User: The target is 6-phosphogluconolactonase from a Deltaproteobacteria bacterium.

Target sequence: MKPKILEFADLDELAREGSKLFAEAGLKAISARGEFVLALAGGKTPRPLYEMIARKSTLPKKQIYLIPGDERCLPLGDNARNQTLLEQSLSTVGNLLSVPAGLDPKLVSLAWESELSIFFEKRPRKNGLPVLDLAILGMGEDGHTASLFPGMLYSEESKAMTHAVENIGVPRVPRVTLSMEFLRNAKERWLVISGEKKIGLIEKILSGDRLANELPAAKVRPTAILLANE

Starting minibinder: MIKAIDDNEYIVILKAESGDYEFRIKNPDNLDNQVEILEELKDKLSEEEIEELVEKFAELKRIYRRRIKEIEEEQ

The predicted pose of the binder on its target:
């Protein structure tokens, strides 16, 4: 599968054009089935996009559900939690489905899986997993997305929605993540990328480089890649 | 006969002779602290018991959120 490639001069242009694409995706989902359910990365690269979405959105908040794509296992309210960014930027846009706070990633993942199972009980499924309308994802310089890191093993047959992640990444902190299989099941999957190193890695993936195509950001099979030349 | 097998600042866990569990949450705010509660209990309960408690917390949070929404709509 080949993603649609959208290149922008800077993050401000990405935010303006990406917010229009967000509105189109949201209207399509709400018109078709009354809800817009999406996963979202944290981090500074997507922040201008989220802020523009909040400034421009005319979609009905009550029909929009926001799920963190991953989370650091830190106390509730910690500024390093992705939830904090999403609350600050998108609280007027949709309803955030919080990741349980806690320090033990296995217990956090178990609790999060249970809460998501209840939320998705009456919502569409495909291949045994819920179907997100959109996943807005980032990519690290190492090719990770969400908290799915290079070298992690996953099963395409797994029906788990969440995983605990321990002592991987920089900095090494406990994390929980939506699974590769769940993210891959989304109707639309956007990578939001900026910076010369990350753009170079995307070019390797698109060229068919074997090692680059084993990276999580390639394995998630994005449907669109939004690139800012900063 | 129901016997308390744990009683802390967050929750009382009761176990009947039949093996059934009953959970009494002492404060609704403890629903936001569920992982902290689980961390205190993980060495006292089996994995199966932890999973059962997790499911109970998720169901209680669903019930609580529905009741809060009903109250807000009555205003």
């Amino acid at each position: 599968m080949k993603p649609k490639i959208l290149e922008f001069a800077d993050l401000d242009e990405l935010a303006r054009e990406g917010s229009k694409l967000f509105a189109e995706a949201g209207l399509k989902a709400i018109s078709a089935r009354g809800e817009f359910v999406l996963a979202l990365a944290g981090g500074k690269t997507p922040r201008p996009l989220y802020e523009m979405i909040a400034r421009k959105s005319t979609l009905p908040k009550k029909q929009i559900y926001l799920i963190p794509g991953d989370e650091r296992c830190l106390p509730l309210g910690d500024n390093a939690r992705n939830q904090t960014l999403l609350e600050q930027s998108l609280s007027t846009v949709g309803n955030l489905l919080s990741v349980p706070a806690g320090l033990d990633p296995k217990l956090v993942s178990l609790a999060w899986e249970s809460e998501l199972s209840i939320f998705f009980e009456k919502r569409p499924r495909k291949n045994g997993l819920p179907v997100l309308d959109l996943a807005i994802l980032g990519m690290g310089e190492d090719g990770h997305t969400a908290s799915l890191f290079p070298g992690m093993l996953y099963s395409e047959e797994s029906k788990a929605m969440t995983h605990a992640v321990e002592n991987i990444g920089v900095p090494r902190v406990p994390r929980v993540t939506l699974s590769m299989e769940f993210l891959r099941n989304a109707k639309e999957r956007w990578l939001v990328i900026s910076g010369e190193k990350k753009i170079g890695l995307i070019e390797k993936i698109l060229s068919g480089d074997r090692l680059a195509n084993e990276l999580p950001a390639a394995k998630v099979r994005p449907t669109a890649i939004l690139l800012a030349n900063e | 006969m129901i016997k308390a097998i744990d009683d802390n600042e967050y929750i009382v866990i009761l176990k009947a002779e039949s093996g059934d569990y009953e959970f009494r949450i002492k404060n609704p705010d403890n629903l936001d602290n569920q992982v902290e509660i689980l961390e205190e209990l993980k060495d006292k309960l089996s994995e199966e018991e932890i999973e059962e408690l997790v499911e109970k917390f998720a169901e209680l949070k669903r019930i609580y959120r529905r009741r809060i929404k009903e109250i807000e709509e009555e205003q």

All structures and binding effects here are computed, not measured.

Binder K61, in helix 2, lies against target E115 and forms a salt bridge with it. Would you expect K61N to destabilise the complex?

Expert: Yes, the complex is predicted to be less stable. The mutant has no reliable placement on the target, but a short, neutral asparagine presumably cannot replace the charge pairing. K61 stays.

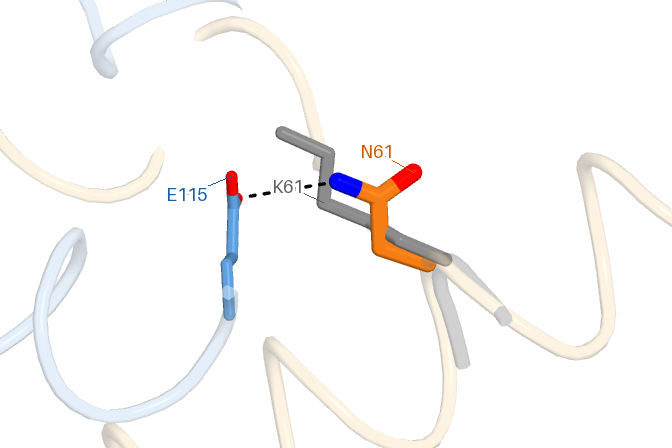
K61N beside target E115, with the old side chain gray, the new one orange and target residues blue. Throughout, dashed lines are the polar contacts of just the one model drawn; the description keeps to bonds found in a majority of the models.

User: Binder Q34, in helix 1, hydrogen-bonds to target E115. True or false: Q34K would cost the binder some binding.

Expert: True, binding is predicted to fall, so Q34 stays. No clear bound arrangement emerges. Lysine could in principle pair with glutamate, but may have the wrong reach here.

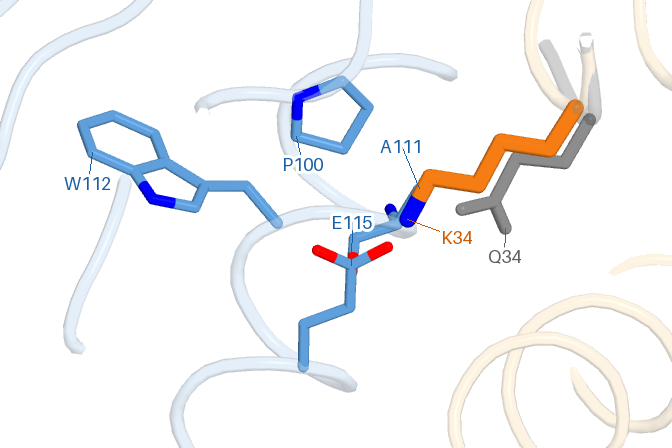
Q34K overlaid on the parent's pose, with target P100, A111, W112 and E115.

User: Binder L38, in helix 1, rests against target L107. If L38A were the only difference from the parent sequence, would binding remain the same?

Expert: No, it is predicted to decrease. The mutant's contacts are uncertain, but alanine is probably too small to cover that hydrophobic side chain. L38 is kept.

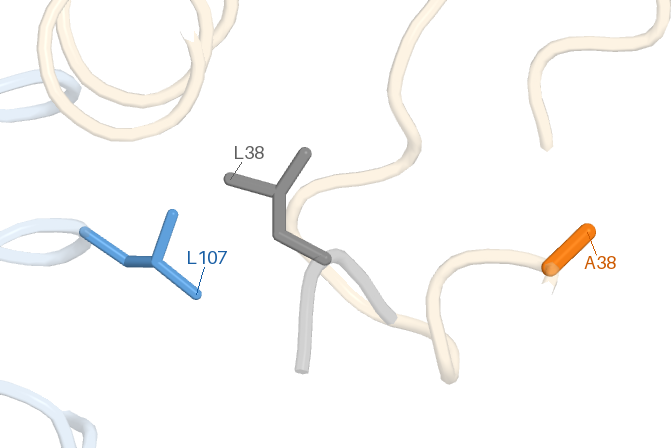
L38A overlaid on the parent's pose, with target L107.

User: Binder D32 and N33, in helix 1, make no lasting target contact. Weaker or stronger: the binder with D32S and N33G?

Expert: Much stronger in the predictions, and this mutant becomes the parent sequence. S32 sits against target A101 and hydrogen-bonds to its backbone, while G33 makes no stable contact. Binder L31 now meets target P100 and E115, binder V35 trades target A101 and G102 for P100, and binder Q34 loses its hydrogen bond to E115.

A small, neutral serine may approach this target loop more easily than aspartate, and glycine may let the binder's backbone adjust. This mutant cannot separate the two effects.

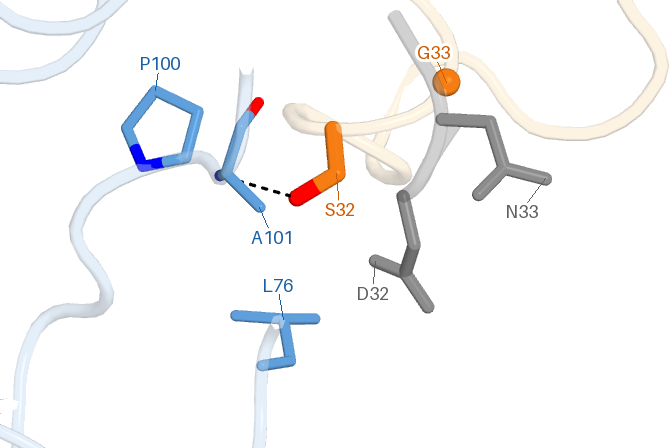
D32S and N33G, with target L76, P100 and A101.

User: Binder K15, in strand 2, has no regular partner on the target. Which direction does binding move with K15E?

Expert: Sharply downward, as modelled, so K15 stays. The mutant has no dependable docking position, and contacts do not explain the loss.

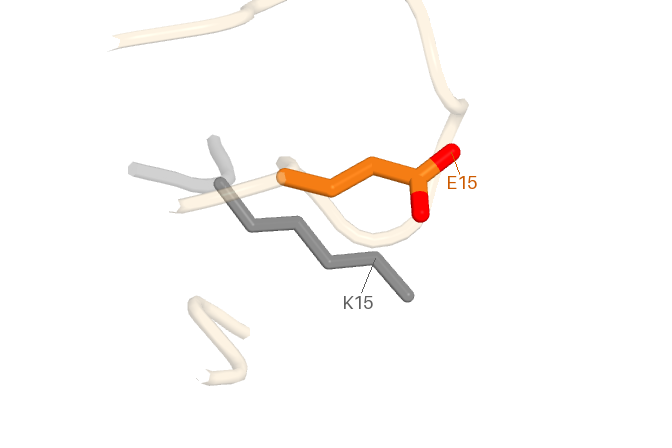
K15E overlaid on the parent's pose, with no target residue close enough to draw.

User: Neither Q34 nor K56, in binder helix 2, now holds a target contact. What are Q34H and K56E together likely to do to binding?

Expert: They are predicted to diminish it greatly, and neither is kept. The bound structure is unresolved, no direct contact accounts for the drop, and either mutation could be responsible.

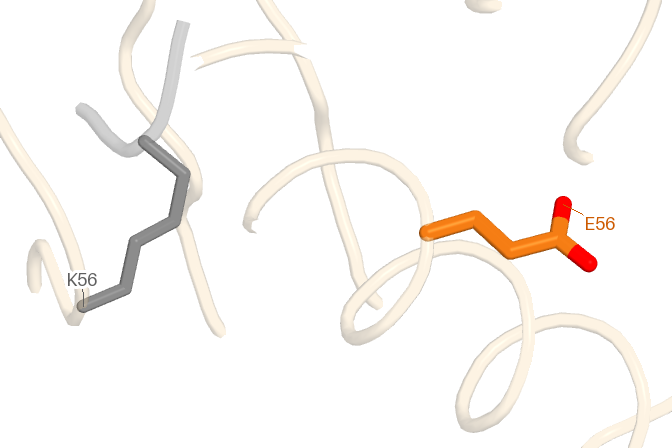
K56E overlaid on the parent's pose, with no target residue close enough to draw.

User: Binder K61 now pairs with target E115 and leans on I118, while binder Q34 has no steady partner. Would you expect Q34H with K61I to destabilise the complex?

Expert: Yes, the predicted destabilisation is large, and the parent sequence stands. The new contacts are unclear. Isoleucine, like asparagine earlier, removes the positive charge facing E115, a plausible cause, though Q34H may contribute.

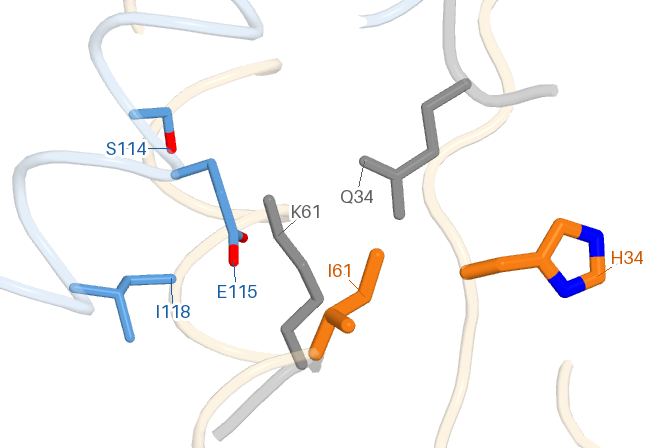
K61I and Q34H overlaid on the parent's pose, with target S114, E115 and I118.

User: Binder Y64, in helix 2, does not consistently touch the target. True or false: Y64H would cost some binding.

Expert: True, much of the predicted binding is lost, so Y64 remains. The mutant cannot be placed reliably, and interface contacts offer no explanation. Tyrosine might support the binder's own fold.

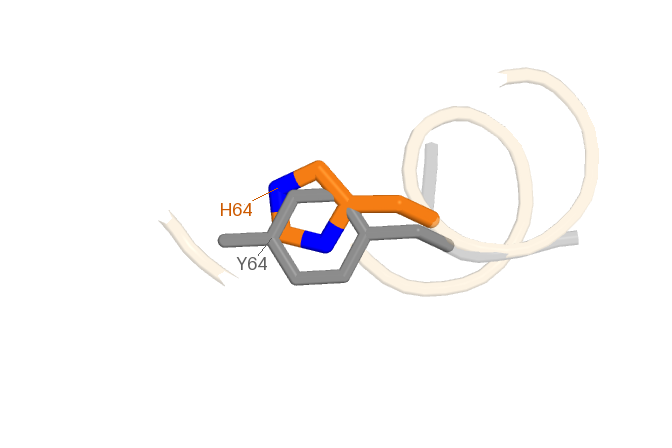
Y64H overlaid on the parent's pose, with no target residue close enough to draw.

User: Binder S32 touches target A101 and bonds to its backbone, and binder E51, in helix 2, grazes target L110. If S32D and E51D were the only differences from the parent sequence, would binding remain the same?

Expert: No, it is computed to decrease steeply, and both are discarded. No settled complex emerges. Restoring aspartate removes the hydroxyl available to bond with A101, which may explain the loss, but E51D could share the blame.

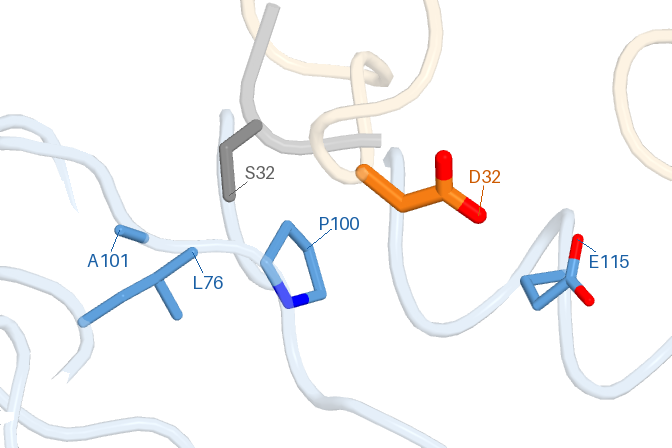
S32D overlaid on the parent's pose, with target L76, P100, A101 and E115.

User: In binder helix 2, E51 skims target L110, while R62 lies against target I118 and forms a salt bridge with E121. Weaker or stronger: the binder with E51V and R62M?

Expert: Far weaker, by prediction, so neither carries forward. The geometry is uncertain. Methionine could still cover I118 but cannot form a salt bridge with E121, a possible cost that cannot be separated from the effect of E51V.

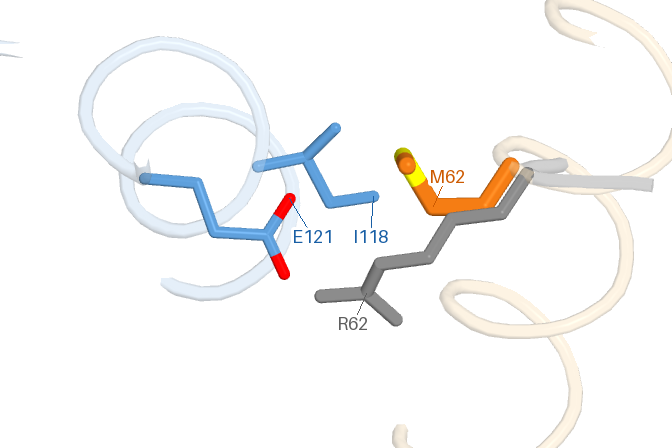
R62M overlaid on the parent's pose, with target I118 and E121.

User: Binder A58, in helix 2, only brushes target S114 and I118. Which direction does binding move with A58N?

Expert: Predicted binding moves far downward, so A58 stays. There is no trustworthy bound structure, but the gap facing the target helix may be too narrow for asparagine.

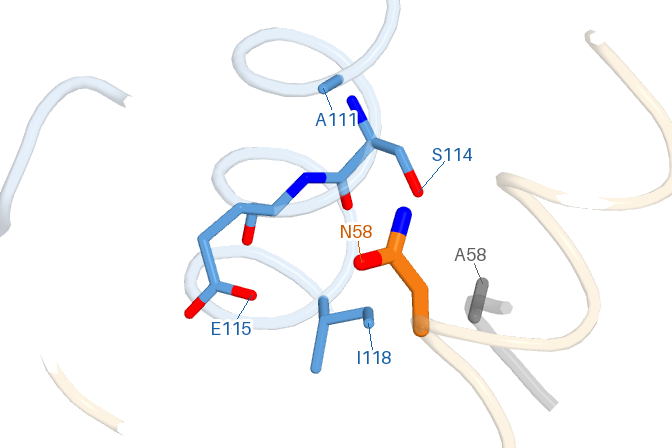
A58N overlaid on the parent's pose, with target A111, S114, E115 and I118.

User: Given that same light contact with target S114 and I118, what's A58L likely to do to binding?

Expert: It is expected to diminish it greatly, and alanine is again kept. This mutant also lacks a clear docking position. Since polar and hydrophobic replacements both fare badly, size is the likelier problem.

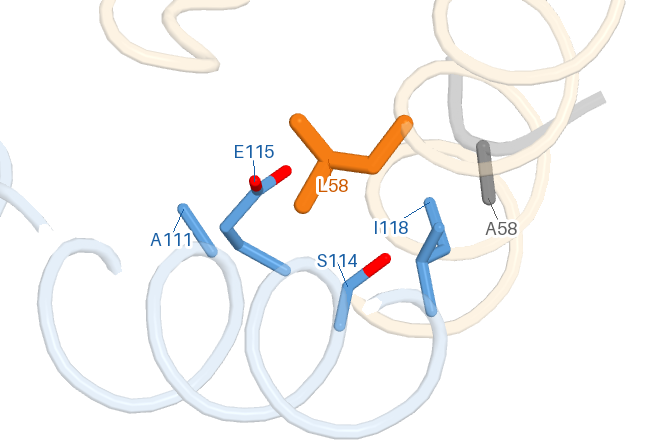
A58L overlaid on the parent's pose, with target A111, S114, E115 and I118.

User: Binder S32 nestles against target A101, hydrogen-bonding to its backbone. Would you expect S32N to destabilise the complex?

Expert: Yes, the modelled complex is strongly destabilised, so S32 stays. The new contacts are unknown. Asparagine can hydrogen-bond but, like aspartate, may be too bulky beside this loop. With G33 unchanged, the result shows that binder position 32 matters in itself.

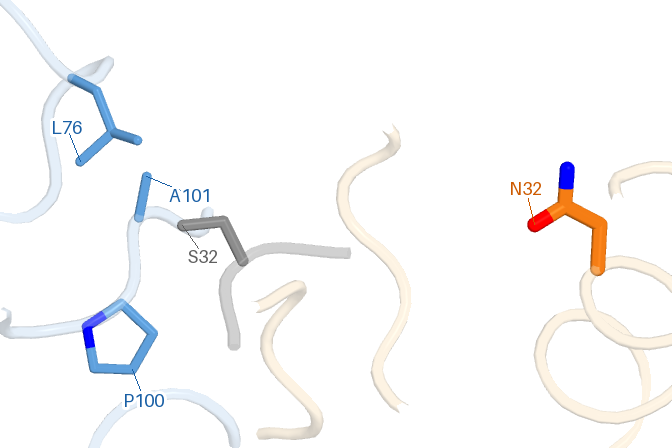
S32N overlaid on the parent's pose, with target L76, P100 and A101.

User: Binder E22, in strand 3, makes no persistent target contact. True or false: E22K would cost some binding.

Expert: False, it gains predicted binding, and this mutant becomes the parent sequence. K22 has no stable target partner either, so contacts do not explain the gain. A less negative binder may suit a site bearing target D104, E115 and E121, which would also fit the loss with K15E.

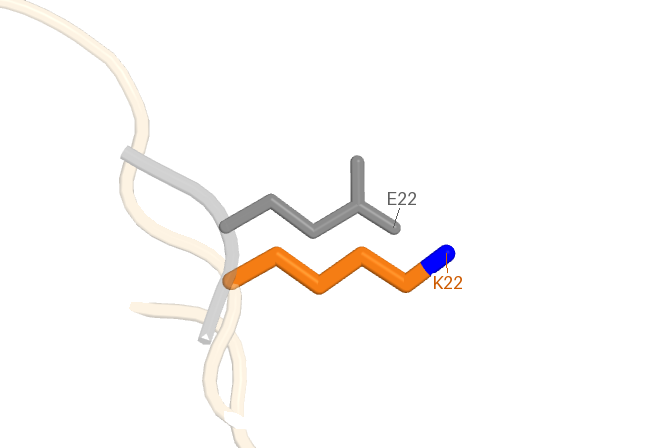
E22K, with no target residue close enough to draw.

User: Binder K42, in helix 1, forms a salt bridge with target D104 and touches L107. Binder R62 does likewise with target E121 and I118. If K42A and R62Q were the only differences from the parent sequence, would binding remain the same?

Expert: No, a large decrease is predicted, and neither is kept. The mutant's placement is unreliable. Both mutations remove a positive charge from a salt bridge, which probably matters, though their shares are unknown.

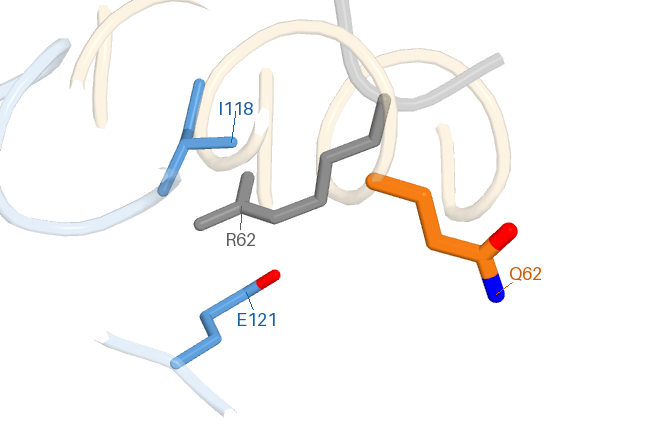
R62Q overlaid on the parent's pose, with target I118 and E121.

User: In binder helix 2, A58 lightly meets target S114 and I118, and R65 forms a salt bridge with target E115. Weaker or stronger: the binder with A58R and R65E?

Expert: Much weaker, as computed, so the parent sequence is unchanged. No convincing complex emerges. Arginine may crowd the target helix, and glutamate may repel E115; either could explain the result.

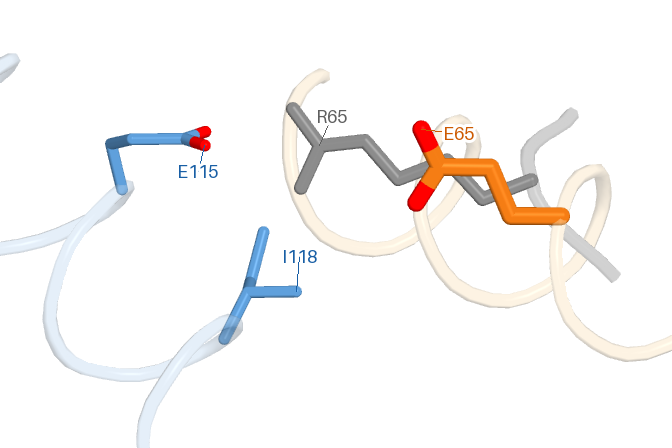
R65E overlaid on the parent's pose, with target E115 and I118.

User: Which design is best overall?

Expert: The one carrying D32S, N33G and E22K. It is predicted to bind far better than the starting design, with a confidently modelled interface.

Its sequence is: MIKAIDDNEYIVILKAESGDYKFRIKNPDNLSGQVEILEELKDKLSEEEIEELVEKFAELKRIYRRRIKEIEEEQ

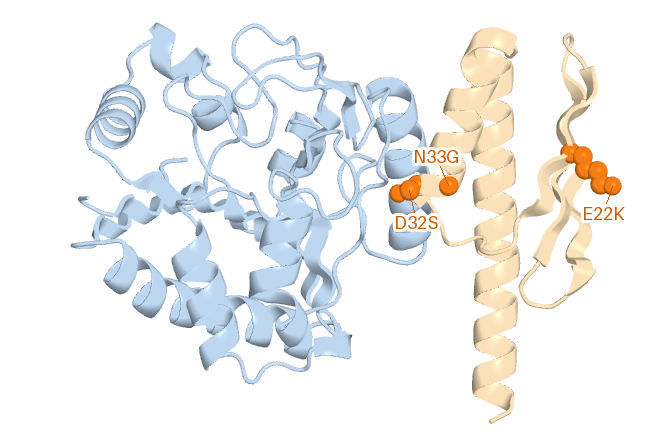
The whole final complex, with the target pale blue, the binder pale orange and the side chains that differ from the start as orange spheres.

User: What does this target want from a binder?

Expert: The predictions favor two helices that combine hydrophobic contact with basic side chains facing the target's acidic ones.

Binder helix 1 covers the target loop and the helix that follows. It benefits from a small hydrogen-bonding residue, S32, at target A101, retained here alongside G33. Hydrophobic binder residues fill in around it: L31 on target P100 and E115, V35 on P100 and V108, and L38 on L107. Binder E39 hydrogen-bonds to the backbone of target L103 and D104, and binder K42 pairs with D104. Positions 31, 35 and 39 are not varied, so their roles rest on the modelled structure alone, as does that of binder V54 on target L110.

In binder helix 2, the predictions favor a small residue at 58 and long, positive side chains beyond it. K61 and R62 lie against target I118, R62 pairs with target E121, and R65 pairs with target E115, although the two arginines are only mutated alongside other positions.

They disfavor enlarging binder residues 32 or 58, trimming L38, or removing the basic interface residues. Positions without steady contacts also count, with K15, K22 and Y64 preferred to the alternatives seen. Less negative charge may help, but Q34K cautions against adding lysine just anywhere.